# A helical minibinder for a plant rhodanese domain

How can a binder satisfy a surface where charged groups, greasy side chains and exposed backbone lie side by side? Covering carbon releases water, but a buried polar group needs a new partner. This is the problem posed by a site on a rhodanese domain-containing protein from Mesangiospermae, a group of flowering plants.

Target sequence: MAEASADAVVTIDVYKAKDLIHSGHRYIDVRTTEEFKKGHLDVENIVNIPYMFITPEGRSKNPQFLEQVSSAFSKDDSLVVGCQSGVRSTYATTDLQSAGFIHVSNMGGGYAAWIENGFGVKKPQEEMEQDEL

Starting binder, 91 residues: DEEAYEEVLRKFLERIREVFESFKGQPLSEEEQPYAFERFFDRMMEMLERLAEERGMPREEFRRLMREFRKAFEKLVREYIRFMKEREEQQ

Predicted structure:
Amino acid sequence: MAEASADAVVTIDVYKAKDLIHSGHRYIDVRTTEEFKKGHLDVENIVNIPYMFITPEGRSKNPQFLEQVSSAFSKDDSLVVGCQSGVRSTYATTDLQSAGFIHVSNMGGGYAAWIENGFGVKKPQEEMEQDEL
Amino acid sequence: DEEAYEEVLRKFLERIREVFESFKGQPLSEEEQPYAFERFFDRMMEMLERLAEERGMPREEFRRLMREFRKAFEKLVREYIRFMKEREEQQ
């Protein structure tokens, strides 16, 4: 139905996200750079801006997240935000809405659900199998 | 077998709900929430996978339970975020 106000996160499933991205919405992958390099959505103009850093020293929120998104997009842009499972992107979408991004949606189920539904992915080393070893 | 699988999901959802309710009484900081909830999600997924294996759950049924679990967990996270915002706006 009508979307909630700026106070509520709009979460959509991967089927809707796929439709929106193909119709012109930009996708922001808020997983870590390491996760992104291992594989990500096969969509045009994908951008990776981590919401959190995960390092041997621990985990921390990216203090430049809002600045980095603002540098890459305007607040009027239509955006879909996703992570691995939906948790980080729920928080990222909340932060973006609070900062004035009014056309942002969270992709529920994240990358995991995208793969589960057989949607296209890109992997930098896919010429070789993704086998065990 | 399906009744048993739905009971597994019901128990997991009930436990998740209880944990989120406890955090409403002793709230996590905004910095801690994404990290804590992601870890909680991962732990619950690991437990669900172990139970599915112990019960000999067919792969297709496990995928269905996994999808339902993800939806429910995300909904609870969103409800918690809303709760925290409302709490902060009320003096």

The complexes described here are computer models, and every binding outcome is a prediction drawn from them, not a measurement. Each design is built on, and compared with, the best so far, called the reference. Residues belong to the binder unless marked as the target's.

## The second helix

What do E31Q and F37Y do to the starting binder? The predicted effect is strongly negative. E31 rests against target K61, whereas Q31 only grazes that region. Y37 meets target Y91 just as F37 does. Either the lost charge or the added hydroxyl could be responsible.

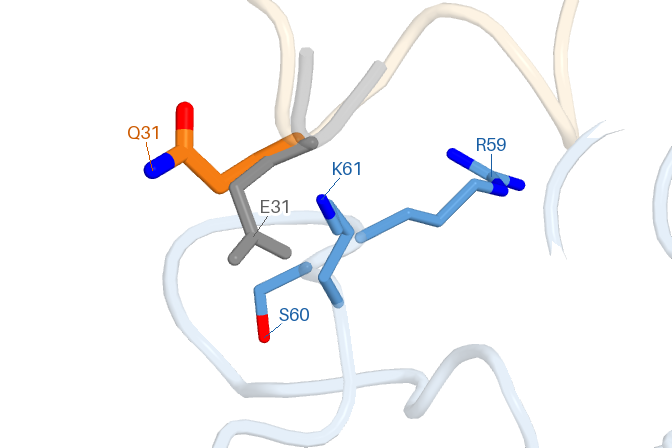
E31Q near target R59, S60 and K61, with the old binder laid onto the new pose; old side chains are gray, new ones orange and target residues blue. Here and below, any dashes link polar atoms that lie close in one sampled model; a bond that most other predictions lack is treated as absent in the text.

How does F37L fare with R63H? The pair is predicted to be tolerated, and the reference stays. Leucine keeps the contact with target Y91, suggesting that an aromatic ring is unnecessary here. Neither residue at 63 touches the target steadily, while E74 gains a hydrogen bond to target T11.

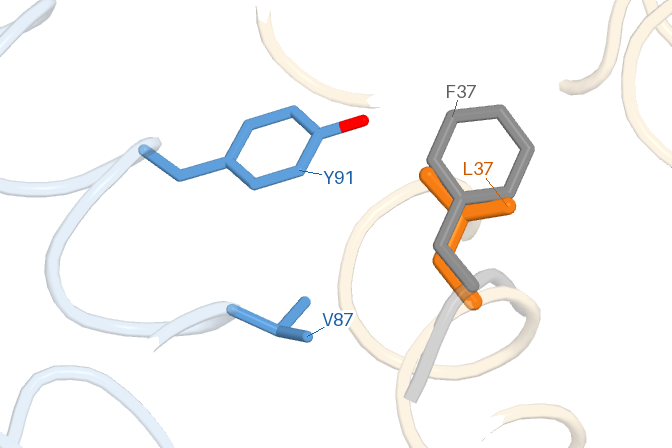
F37L beside target V87 and Y91.

## The third helix and the target backbone

What happens when E31Q accompanies E74N? The predicted effect is neutral. Q31 again makes only faint contact. E74 lies against target G108 and hydrogen-bonds to the backbone of target G109; the shorter N74 bonds instead to the backbone of target S85 and touches target G86. Tolerance of E31Q here casts suspicion on F37Y in the first design.

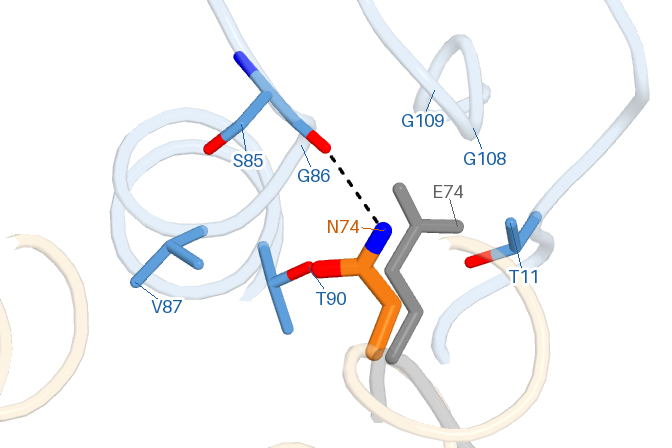
E74N among target S85, G86, G108 and G109.

And if E74N is paired with I81S? This design is predicted to be damaging. N74 makes the same backbone bond as before, and S81 still touches target Y91. Since E74N has just been tolerated, the likelier cost is trading isoleucine's broad nonpolar surface for a small polar one.

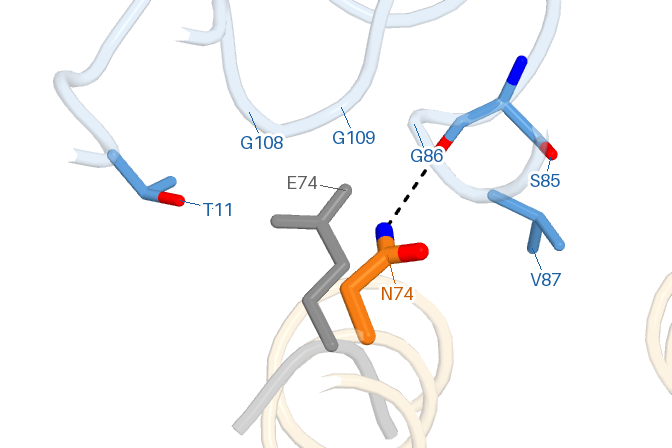
E74N near target T11, S85 and G86.

What comes of L48M with R78Q? The predicted effect is positive, and this design becomes the reference. Like arginine, Q78 touches target V9 and hydrogen-bonds to target T11, so these contacts need no positive charge. E74 also gains a bond to target T11, while position 48 has no steady target contact. Neither replacement can be credited alone.

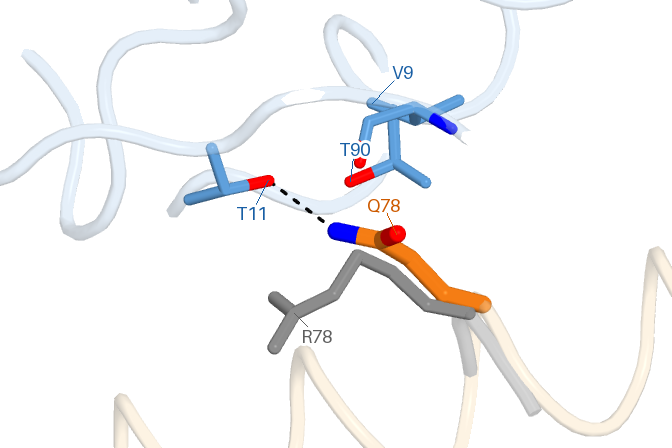
R78Q beside target V9, T11 and T90.

## Around the target's arginines

How does the reference respond to E38R and E74Q? The pair is predicted to be severely damaging, and the binder can no longer be placed reliably. In the reference, E38 forms a salt bridge with target R88, and E74 hydrogen-bonds to target T11 and N106. Putting arginine opposite arginine plausibly causes repulsion, though E74Q may contribute.

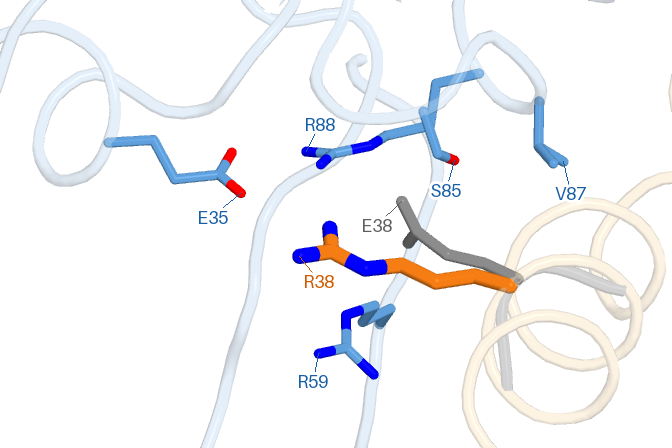
E38R near target R59 and R88, with the variant laid onto the earlier design's pose.

What about E30L, P34V, F41V and M66F together? They are predicted to be advantageous, and all four enter the reference. E30 merely brushes target K61, but L30 lies against target M52, K61 and Y91. V34 keeps proline's contacts with target M52 and Y91 while exchanging target Y51 for R88. F66 settles against target E116, and V41 largely withdraws from target S85. E31 gains contacts, whereas E74 loses its bond to target T11. Better nonpolar coverage may explain the gain, but no replacement is isolated.

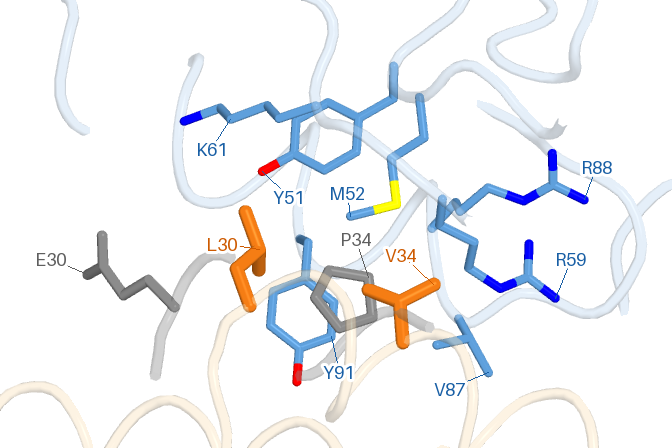
P34V and E30L around target M52, K61, R88 and Y91.

Where do E31R and V34Q lead? The predicted effect is sharply negative, with no dependable binding arrangement. In the reference, E31 touches target M52, R59 and S60 and hydrogen-bonds to the backbone of target K61. Arginine would add positive charge to this basic stretch, while Q34 would bring a polar amide to valine's greasy seat.

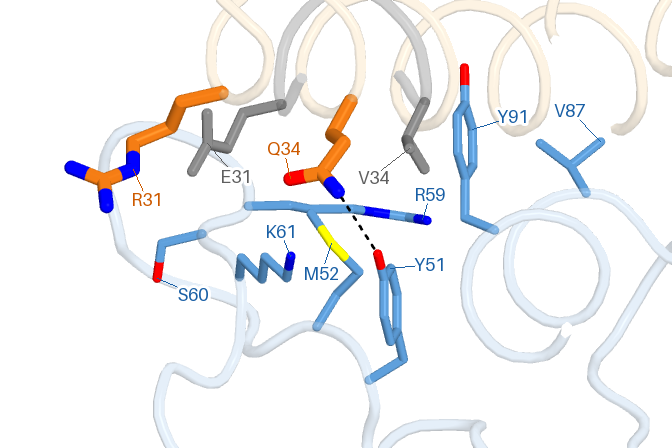
V34Q and E31R near target M52, R59, K61 and Y91.

What follows from shortening two side chains with E31A and E38D? This is predicted to be highly damaging. A31 touches only target R59, and L30 loses target M52. E38 forms salt bridges with target R59 and R88; D38 keeps the first and bonds to target S85, but loses target R88 and V87. Charge alone seems insufficient without glutamate's reach, although A31 may share the cost.

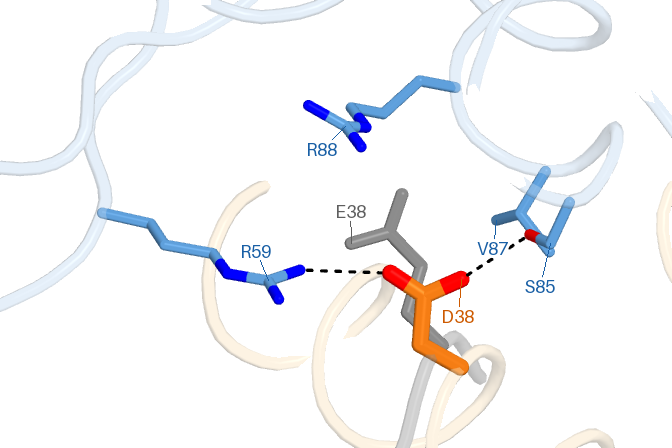
D38 from the E38D replacement, with target R59, S85, V87 and R88.

How do E38L and F73I compare with the reference? Their predicted effect is strongly negative, leaving the binder's position uncertain. Leucine cannot form the salt bridges of E38, and isoleucine removes the ring that lies against target V87. Both are plausible causes.

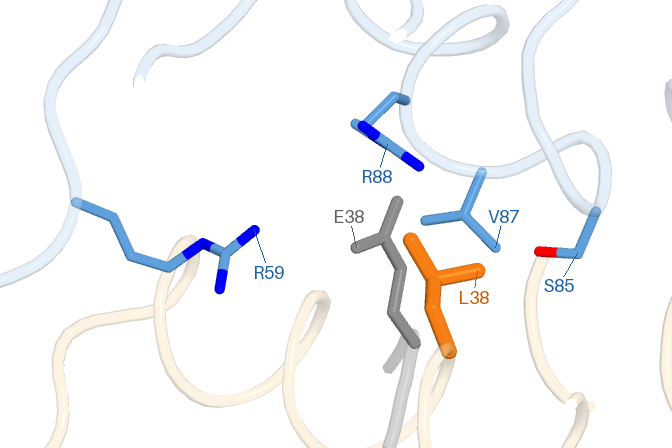
E38L near target R59, V87 and R88.

## The flanks of the site

What is the result of R70Y with K85R? The design is predicted to be tolerated, without displacing the reference. Y70 gives up arginine's salt bridge to target E116 and lies against target S85 and G109. Binder position 85 swaps a hydrogen bond with target S98 for a salt bridge with target D95. F62 and R63 now reach target E116, so gains may offset losses.

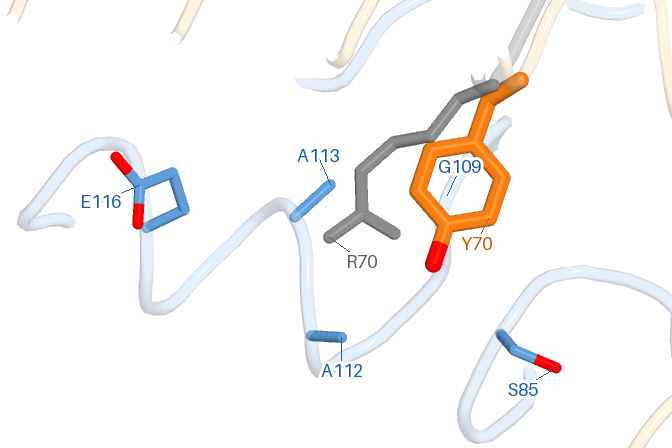
R70Y near target S85, G109, A113 and E116.

What do V34Y and Y35E bring? The predicted effect is heavily negative, and modeling yields no trustworthy placement. Tyrosine may be too bulky for valine's place among target M52, R88 and Y91. E35 might attract target R59, but it removes the ring that rests against that side chain.

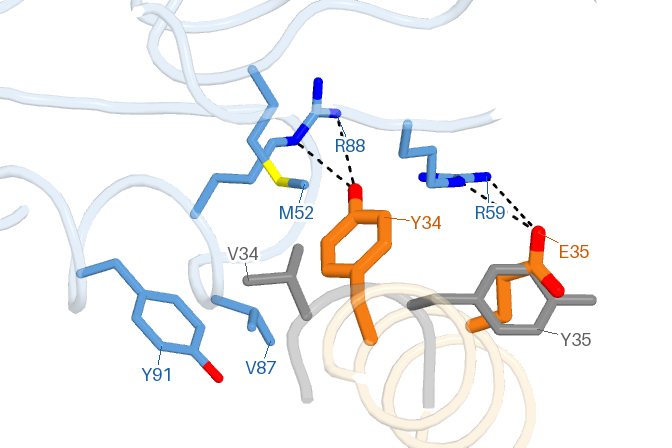
V34Y and Y35E near target M52, R59, R88 and Y91.

How does L30V with E31I turn out? The predicted effect is essentially nil. V30 retains only target Y91. I31 loses the backbone bond but touches target R59, S60 and K61, while Q33 and V34 pick up contacts with target Y91 and V87, respectively. An acid at 31 thus appears dispensable.

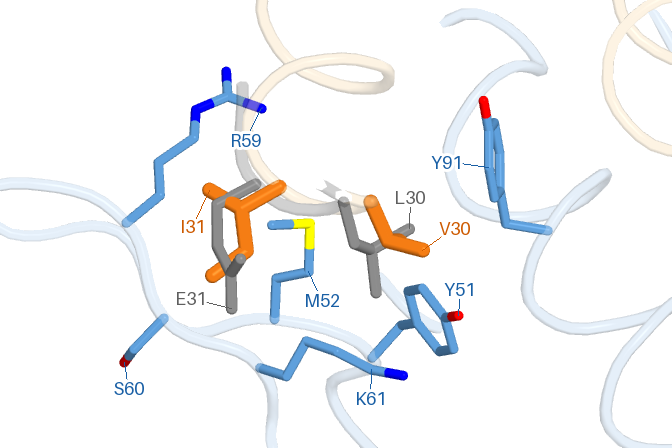
E31I and L30V beside target R59, S60, K61 and Y91.

What happens with R70P and E74V? The pair is predicted to be very damaging. P70 loses the salt bridge to target E116, and V74 touches target T11, G86 and T90 without glutamate's backbone bond to target G109. Because the design with Y70 tolerates losing that bridge, helix distortion by proline or lost hydrogen bonding at 74 is a likelier explanation.

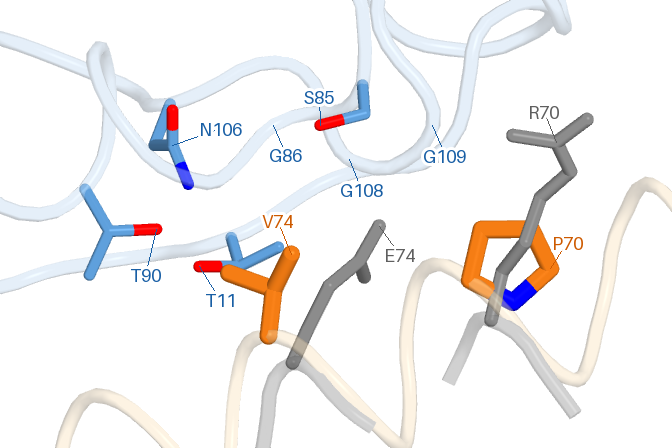
E74V and R70P near target T11, G86, T90 and G109.

And V34A with K85M? The predicted effect is negative by a wide margin. A34 keeps target M52 and Y91 but misses target R88, and L30 loses target M52. M85 exchanges the bond to target S98 for contact with target A6. Alanine may underfill its space, though K85M could also matter.

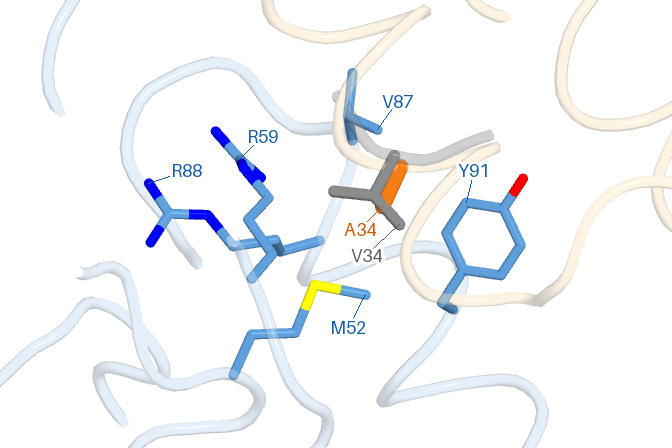
V34A among target M52, R88 and Y91.

## The central contacts and the outer scaffold

What does F37L do alongside E49R? This design is predicted to be advantageous and becomes the reference. F37 by now touches only target V87, whereas L37 reaches target Y91 too. Position 49 makes no steady target contact. Leucine may fit the remodeled interface better, but its earlier neutral showing leaves room for an indirect effect of E49R.

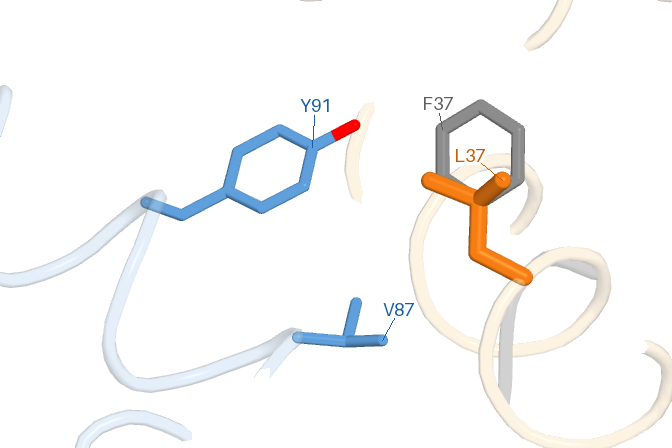
F37L next to target V87 and Y91.

What about E3R and G25A in the first helix? They are predicted to be tolerated, and the reference is unchanged. Neither position engages the target steadily, before or after replacement.

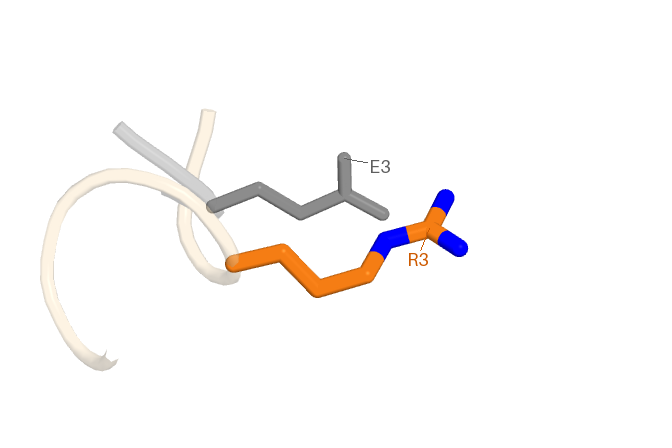
E3R, with no target residue close enough to draw.

How does the binder fare with E74D and V77G? The predicted effect is negative. E74 hydrogen-bonds to target T90 and N106 and touches target T11, G86 and G108; D74 keeps only target T11. G77 loses valine's contact with target T90. Shorter reach and glycine's tendency to loosen helices may both contribute.

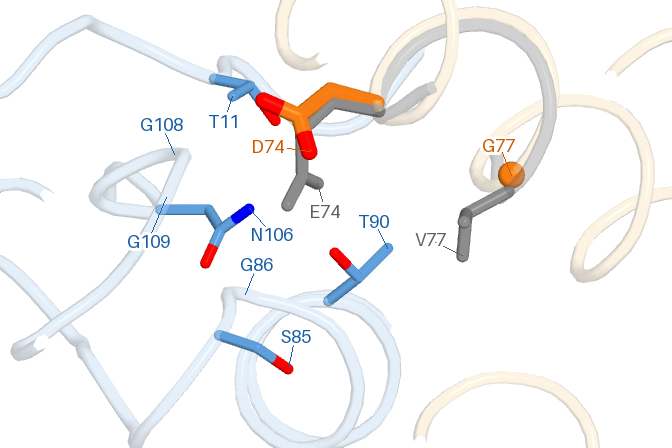
E74D and V77G near target T11, T90 and N106.

## What this target wants

The best design carries E30L, P34V, F37L, F41V, L48M, E49R, M66F and R78Q. Its modeled interface is confident, and it is predicted to be far better than the start.

Final binder: DEEAYEEVLRKFLERIREVFESFKGQPLSLEEQVYALERFVDRMMEMMRRLAEERGMPREEFRRLFREFRKAFEKLVQEYIRFMKEREEQQ

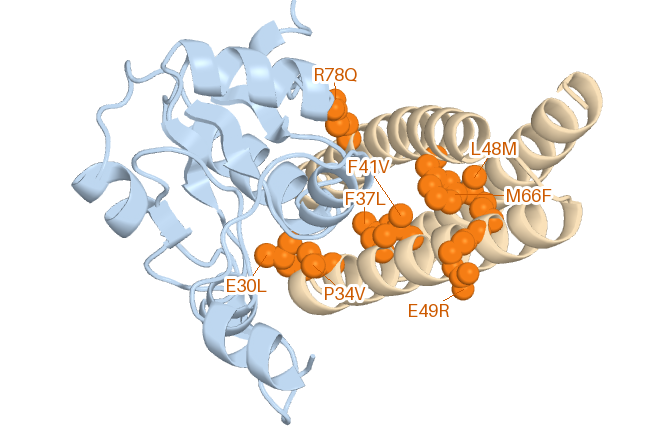
The final complex, with the target pale blue, the binder pale orange and side chains that differ from the start as orange spheres.

Because replacements come in groups, preferences at single positions remain inferences. On the second helix, the predictions favor medium-sized nonpolar side chains at 30, 34 and 37, covering target M52, V87 and Y91. They favor glutamate at 38, long enough to reach target R59 and R88, with Y35 also against target R59. Position 31 accepts glutamate, glutamine or isoleucine.

On the third helix, they favor nonpolar F73, V77 and I81 over target V87, T90 and Y91. Position 74 suits a hydrogen-bonding side chain, glutamate or, in one setting, asparagine, and Q78 serves target V9 and T11. F66 and R70 meet target E116, although that salt bridge appears negotiable.

The predictions argue against reversing, removing or shortening the acid at 38, placing tiny, bulky or polar residues at 34, and using arginine or alanine at 31. They also discourage tyrosine at 37, serine at 81, and proline or glycine within the third helix.